Side chains at the interface of a minibinder and a PTS EIIA protein

The starting design was a helical minibinder of 94 residues, set against a PTS EIIA type-2 domain-containing protein from the Bacillus cereus group.

Target sequence: MQILKRELIILDIDATTAEEAVKELGILLVENNLSNKEYVFSLLDTYRMDINPFVLSHMVAIAQTDAYEDVHNDALVLVRLKHTVDFGKLSRQPVRLLFGITATNSDTHLKMHNMIVELINNDTAFSALLNEKTPDSLFEVLQYHLNKRNHN

Starting design: PSRLERKLQKILRRAGVEEAFTKKFGATMASLYDQQVDILSKSTRSKEGSQEVKLNTVAFQILMNLKKAKVSEETVRESYDKAKAAVEEEIAAN

Modelled complex:
């Protein structure tokens, strides 16, 4: 299980649309052997539904789908967007933080989803997600918070 | 069963979803909701932010599970809207 490793964090990409952002995340997944291309097609199909299922909260979305058979490795990745991108279908929903989940099963998927929920609901971790300047410095802060939750 | 579980099961029964699926759906979504309440009770963020996360977490799983309910896309959309509204009502009732 690869949880927000340095090589799975990309900061401040210049995507202008939600589909562009999801495609960039998909490239990260395939290049790191986390999934096949069919998983990326499933993410895009899921985004293109009339219902917008990716937005979690203000500034935060998760690219996720239930195509577990197309996953090679369980992982949690992050793509931070240089500018806010609208993920909304009916109303504007600005996003800066696009997480991605690859999971081989629903229990692992939910476990990773809950890690995201915990990070974005901790003020220090959320500030780091938005403001840390390098993947290395962000990785260090995030791993501290993820390890702290395990001991509590 | 909880109030949310019963509401969700009622929505799916009225939509013509198979009973075994309907029972599992209601139980699973209500359990997920309770889990999010527990996780977010430890949050240092605003109450409004926590409510949004609870709603959207459960809403995503509602959608993914309704896609498996063997009903039309129109029925999935209608059931999703109703189920999401039931979760919103539960959050508001606190």
């Amino acid at each position: 299980m690869q949880i927000l490793k340095r090589e799975l964090i990309i900061l401040d990409i210049d995507a202008t649309t939600a589909e562009e952002a999801v495609k960039e995340l998909g490239i990260l997944l395939v290049e790191n052997n986390l999934s096949n291309k069919e998983y990326v097609f499933s993410l895009l199909d899921t985004y293109r539904m009339d219902i917008n299922p990716f937005v979690l909260s203000h500034m935060v979305a998760i690219a996720q789908t239930d195509a577990y058979e197309d996953v090679h490795n369980d992982a949690l990745v992050l793509v931070r967007l240089k500018h806010t991108v609208d993920f909304g279908k009916l109303s504007r929903q600005p996003v800066r933080l696009l997480f991605g989940i690859t999971a081989t099963n629903s229990d692992t998927h939910l476990k990773m989803h809950n890690m995201i929920v915990e990070l974005i609901n901790n003020d220090t971790a959320f500030s780091a997600l938005l403001n840390e300047k390098t993947p290395d410095s962000l990785f260090e802060v995030l791993q501290y918070h993820l390890n702290k939750r395990n001991h509590n | 069963p909880s109030r949310l579980e019963r509401k969700l099961q009622k929505i799916l029964r009225r939509a013509g979803v198979e009973e075994a699926f309907t029972k599992k759906f209601g139980a699973t979504m209500a359990s997920l909701y309770d889990q999010q309440v527990d996780i977010l009770s430890k949050s240092t963020r605003s109450k409004e932010g926590s409510q949004e996360v609870k709603l959207n977490t459960v809403a995503f799983q509602i959608l993914m599970n309704l896609k498996k309910a063997k009903v039309s896309e129109e029925t999935v959309r209608e059931s999703y809207d109703k189920a999401k509204a039931a979760v919103e009502e539960e959050i508001a009732a606190n």

Every structure and binding outcome here is a prediction from a modeled interface, not a measurement.

The binder's helix 2 lay along a target helix, with Q35 and Q36 hydrogen bonding to target N114. The following loop, including S43, T44 and R45, gathered around target N121. Helix 3 ran across the site, placing V53 against target L56 and V117, and F60 against target P53, Q64 and H109. From helix 4, Y80 reached target I51. Each design below was built on the best one so far, called the template.

1. When Y80D was introduced into helix 4, predicted binding was greatly weakened. The tyrosine had rested on target I51, and the variant had no reliable bound pose. A short, charged aspartate was probably a poor partner for that hydrophobic side chain.

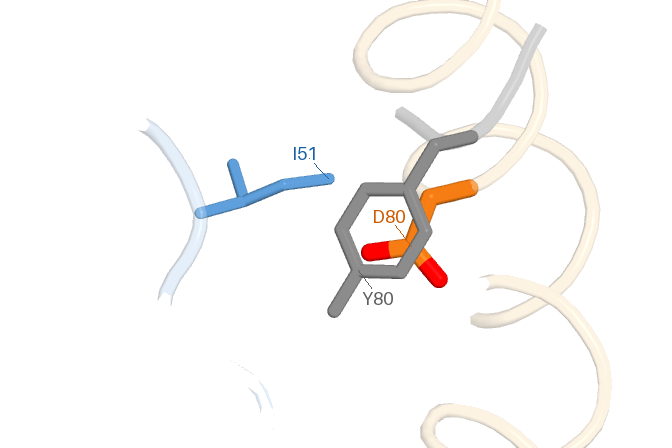
Y80D beside target I51, with the old side chain in gray, the new one in orange and the target in blue. The close-ups each come from a single predicted structure, whose polar contacts are dashed; the description keeps to bonds found in a majority of the models.

2. The effect of F60I with M64R, both in helix 3, was computed to be strongly unfavorable. F60 had packed against target P53, Q64 and H109, while M64 only grazed target T46 and D66. The variant could not be placed with confidence. Losing the broad aromatic ring was a plausible cause, though neither edit was tested alone.

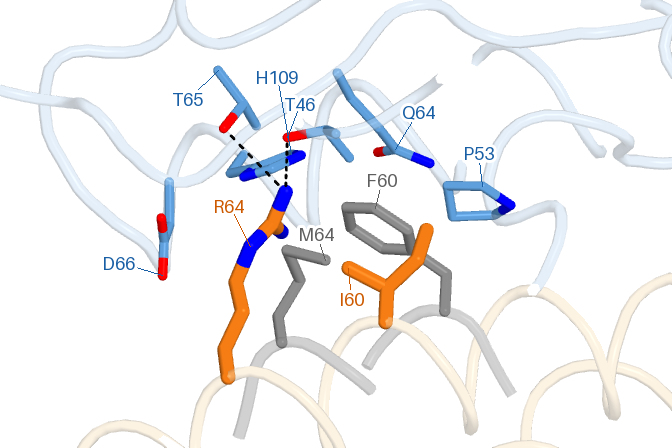
F60I and M64R with target T46, P53, Q64, D66 and H109.

3. With I39R and N56V, predicted engagement with the target faded sharply. I39 had leaned on target N114, and N56 had hydrogen bonded to the backbone of target L56. No dependable pose emerged. Valine's side chain cannot make that bond, and arginine brings length and charge to a packing position, so either could have been responsible.

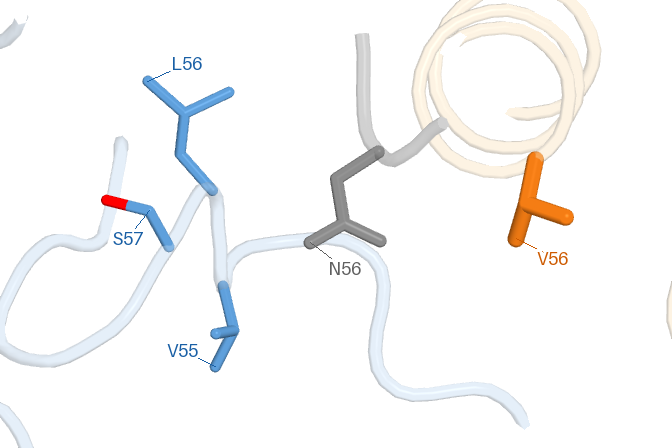
N56V laid onto the template's pose, near target V55, L56 and S57.

4. When T44I was applied in the loop, binding was expected to weaken severely. T44 had made hydrogen bonds to the backbone of target N121 and D123, and the variant found no convincing placement. Isoleucine keeps threonine's branching but lacks its hydroxyl, which suggested that polarity mattered here.

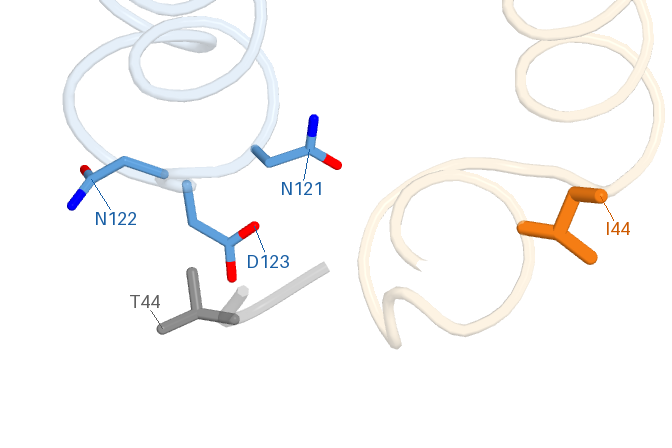
T44I laid onto the template's pose, near target N121, N122 and D123.

5. Relative to the template, K67S with Y80P seemed to strongly disfavor the modeled complex. K67 had lain against target M49 and Y80 against target I51, and the new pose was too uncertain to read. Serine has little reach, and proline may have disturbed helix 4, but their effects could not be separated.

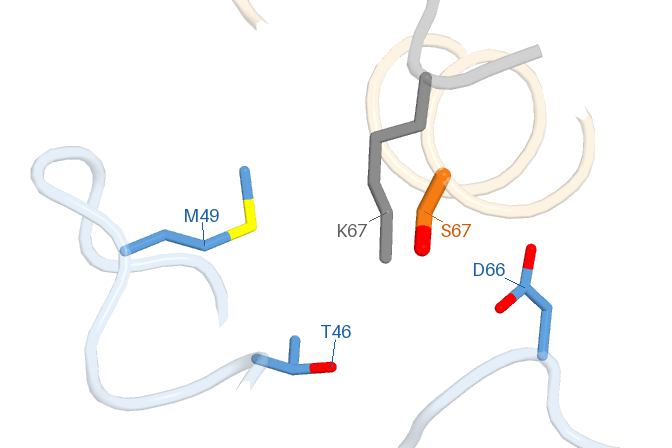
K67S with target T46, M49 and D66.

6. V53Y, in helix 3, was predicted to disfavor complex formation heavily. Valine had fitted against target L56 and V117, whereas tyrosine met target S57 instead. Binder L40 also lost target V117, and binder T44 lost a hydrogen bond to the backbone of target N121. The ring was probably too large for this hydrophobic spot. The starting design remained the template.

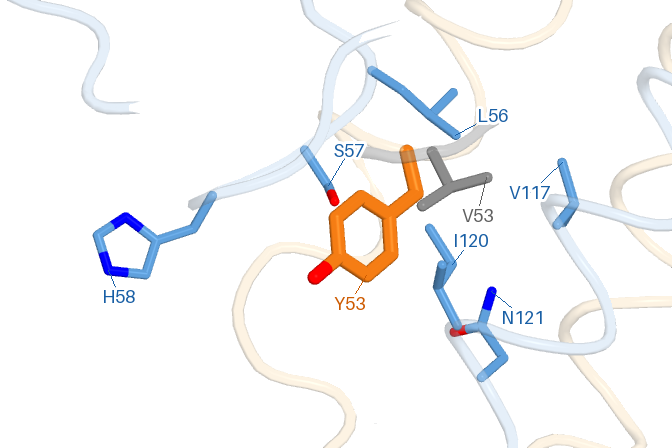
V53Y among target L56, S57, V117 and N121.

7. When S43G and V76K were introduced, predicted binding improved. The loop serine had hydrogen bonded to target N121, which glycine only brushed. However, binder I39 gained packing against target V117 and a backbone hydrogen bond to target N121, and binder R45 gained packing against target I120. Glycine may have let the loop settle differently. Position 76, in helix 4, had no steady contact before or after, but an indirect contribution remained possible. Both edits entered the template.

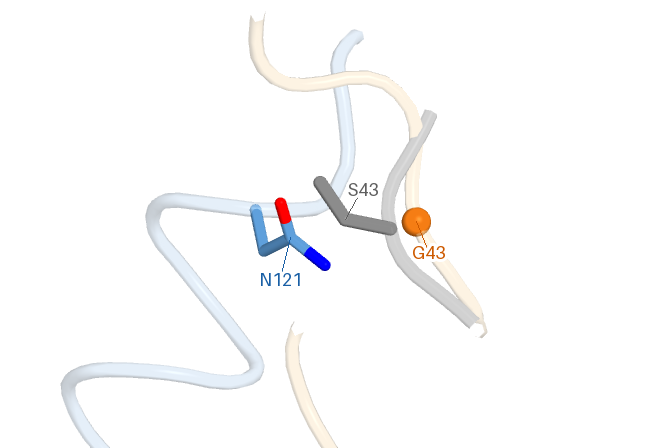
S43G beside target N121.

8. The computed effect of R45V was favorable for binding. Arginine had packed against target I120 and hydrogen bonded to its backbone. Valine gave up those contacts, kept a backbone hydrogen bond to target N121 and packed against that residue too. Binder T44 gained a backbone bond to the same asparagine, while binder L40 lost touch with it. A compact, uncharged side chain may have suited the loop better, and R45V was carried forward.

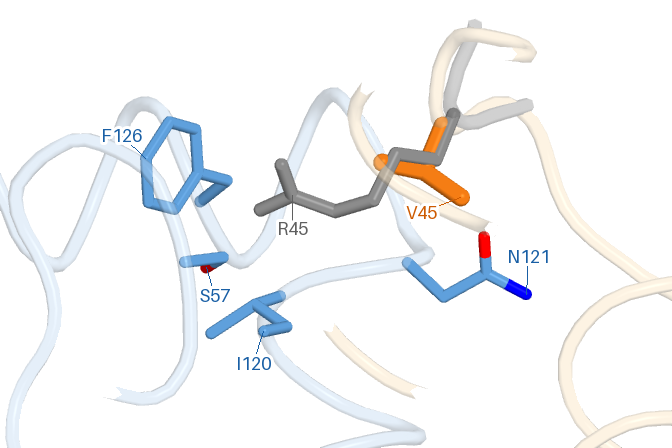
R45V with target S57, I120, N121 and F126.

9. For the E52I, T57N and L63V variant, predicted engagement fell steeply. Position 52 lost its contacts with target S57 and H58, and position 57 traded its hydrogen bond and packing with target H113 for contact with target L110. V63 still met target M49 and I51. The pose shifted, and binder Q35, Q36 and I39 all lost contacts with target N114. Together, these helix 3 edits appeared to have unseated helix 2.

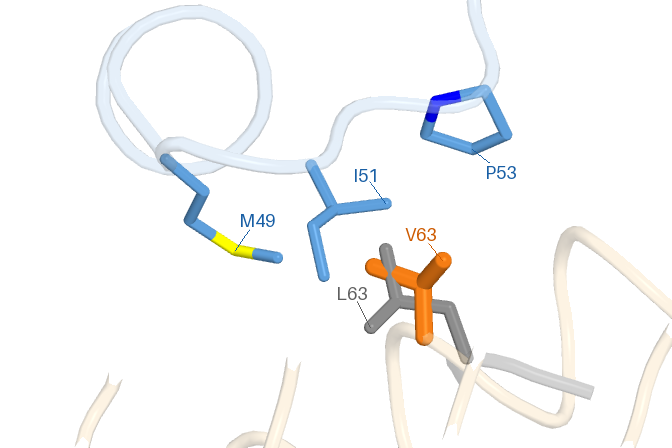
L63V with target M49, I51 and P53.

10. When Q61F was applied in helix 3, binding was expected to persist about unchanged. Glutamine had scarcely reached target H109, while phenylalanine packed against target H109, L110 and H113. Binder L40 and M64 also picked up target N121 and T65, respectively. The contacts did not explain why this extra packing brought no clear gain, and the template stayed as it was.

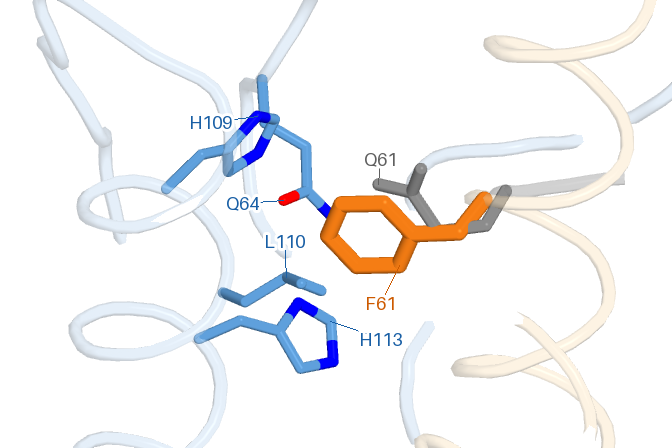
Q61F with target Q64, H109, L110 and H113.

11. Relative to the template, I39A, L40F and V45S seemed to disfavor the modeled complex by a wide margin. I39 had spanned target N114, V117 and E118, but alanine made no lasting contact. F40 packed against target V117 and N121, and S45 hydrogen bonded to the latter. Meanwhile, binder Q35 lost its bond to target N114, and binder T44 lost bonds to target N121 and D123. Shrinking position 39 was a plausible cause, though it was not isolated.

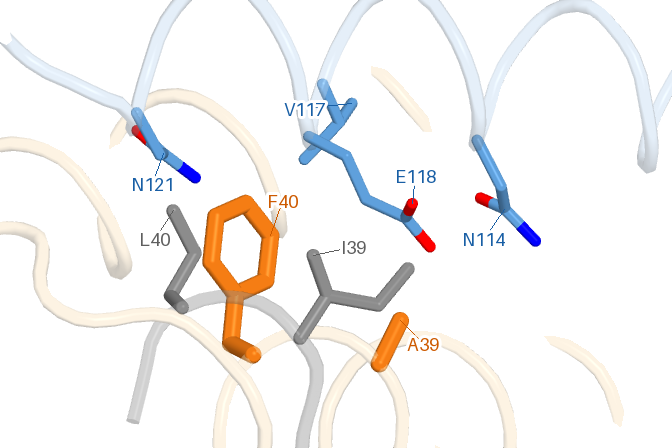
I39A and L40F with target N114, V117, E118 and N121.

12. L32V, R77Y and Y80L were predicted to leave complex formation essentially unaffected. V32 packed against target L110, which leucine had only skimmed, and Y77 gave up arginine's faint contact with target D50. L80 still covered target I51, suggesting that a helix-friendly hydrophobic residue could stand in for tyrosine. None of these edits was kept.

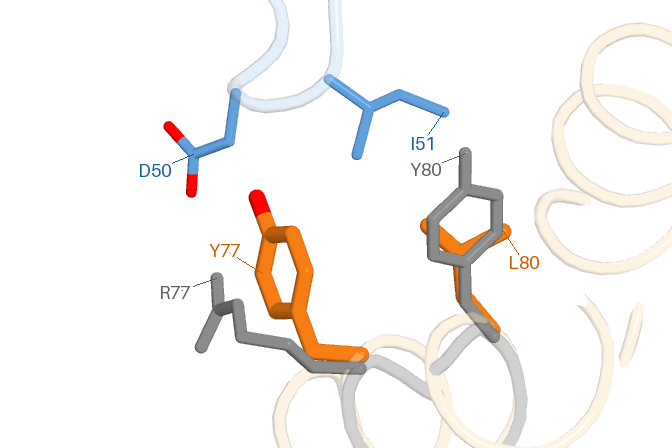
Y80L and R77Y beside target D50 and I51.

13. When Q35V was introduced into helix 2, predicted binding was much weaker. Glutamine had hydrogen bonded to target N114, and the variant yielded no trustworthy pose. Valine lacks the amide and is less at home in a helix, and either shortcoming could have mattered.

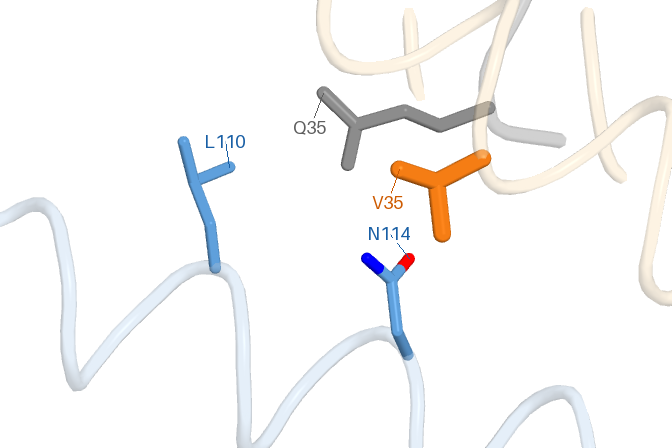
Q35V with target L110 and N114.

14. The combined effect of L32I, V45M and Q61F was computed to be favorable. I32 turned a glancing contact with target L110 into packing. M45 kept valine's contacts with target N121 and also reached target I120, while F61 again covered target H109, L110 and H113. Binder L40 and M64 gained target N121 and T65, and binder N56 lost packing against target V55. Since Q61F alone had been neutral, the gain probably needed at least one of the other edits. This design became the template.

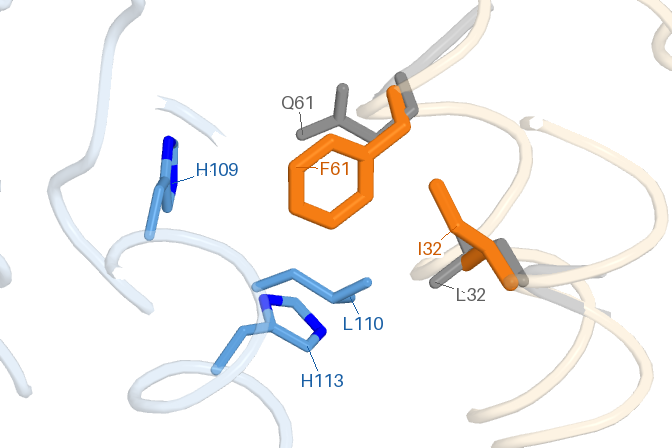
Q61F and L32I with target H109, L110 and H113.

15. When T44D and K67R were applied, binding was expected to stay about the same. D44 preserved several of threonine's hydrogen bonds, but put a negative charge near target D123. R67 kept lysine's salt bridge to target D66 and added a hydrogen bond to target T46. The edits may each have been tolerated or may have offset one another, and neither was kept.

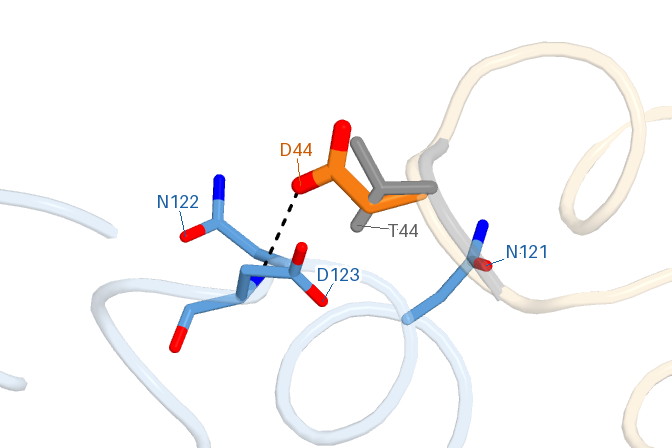
T44D beside target N121, N122 and D123.

The best overall was design 14, which ranked far above the start in predicted binding. It differed from the starting sequence by L32I, S43G, R45M, Q61F and V76K.

Final design: PSRLERKLQKILRRAGVEEAFTKKFGATMASIYDQQVDILSKGTMSKEGSQEVKLNTVAFFILMNLKKAKVSEETKRESYDKAKAAVEEEIAAN

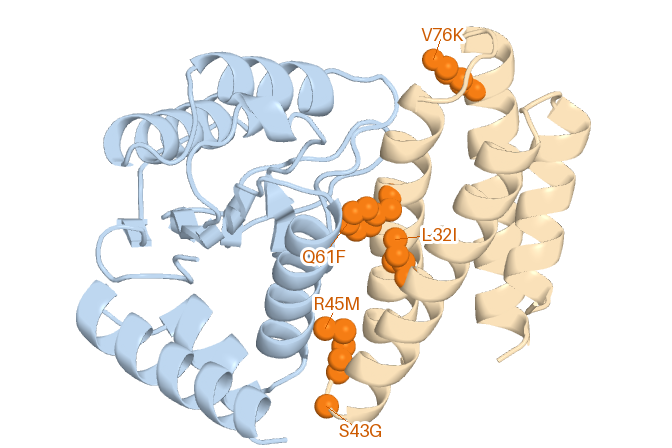
The whole final complex, with the target in pale blue, the binder in pale orange and side chains that differ from the start as orange spheres.

Against this target, the predictions favored hydrophobic packing framed by hydrogen bonds. Binder I39, L40 and a compact V53 covered target V117, I32 and F61 met target L110, and F60 lay against target P53, Q64 and H109. Tyrosine or leucine at position 80 served for target I51. The polar anchors were binder Q35 and Q36 at target N114, binder N56 at the backbone of target V55 and L56, binder T57 at target H113, and a positive side chain at position 67 for target D66. Around target N121, the favored loop had glycine at 43, a hydrogen-bonding residue at 44 and a hydrophobic one at 45.

The clearest things to avoid, each shown by a single edit, were valine at 35, isoleucine at 44, a bulky ring at 53 and aspartate at 80. Combinations that replaced binder I39, N56, T57 or F60, or put proline at 80, also fared badly, so the predictions favored preserving those residues, with less certainty about each one's share.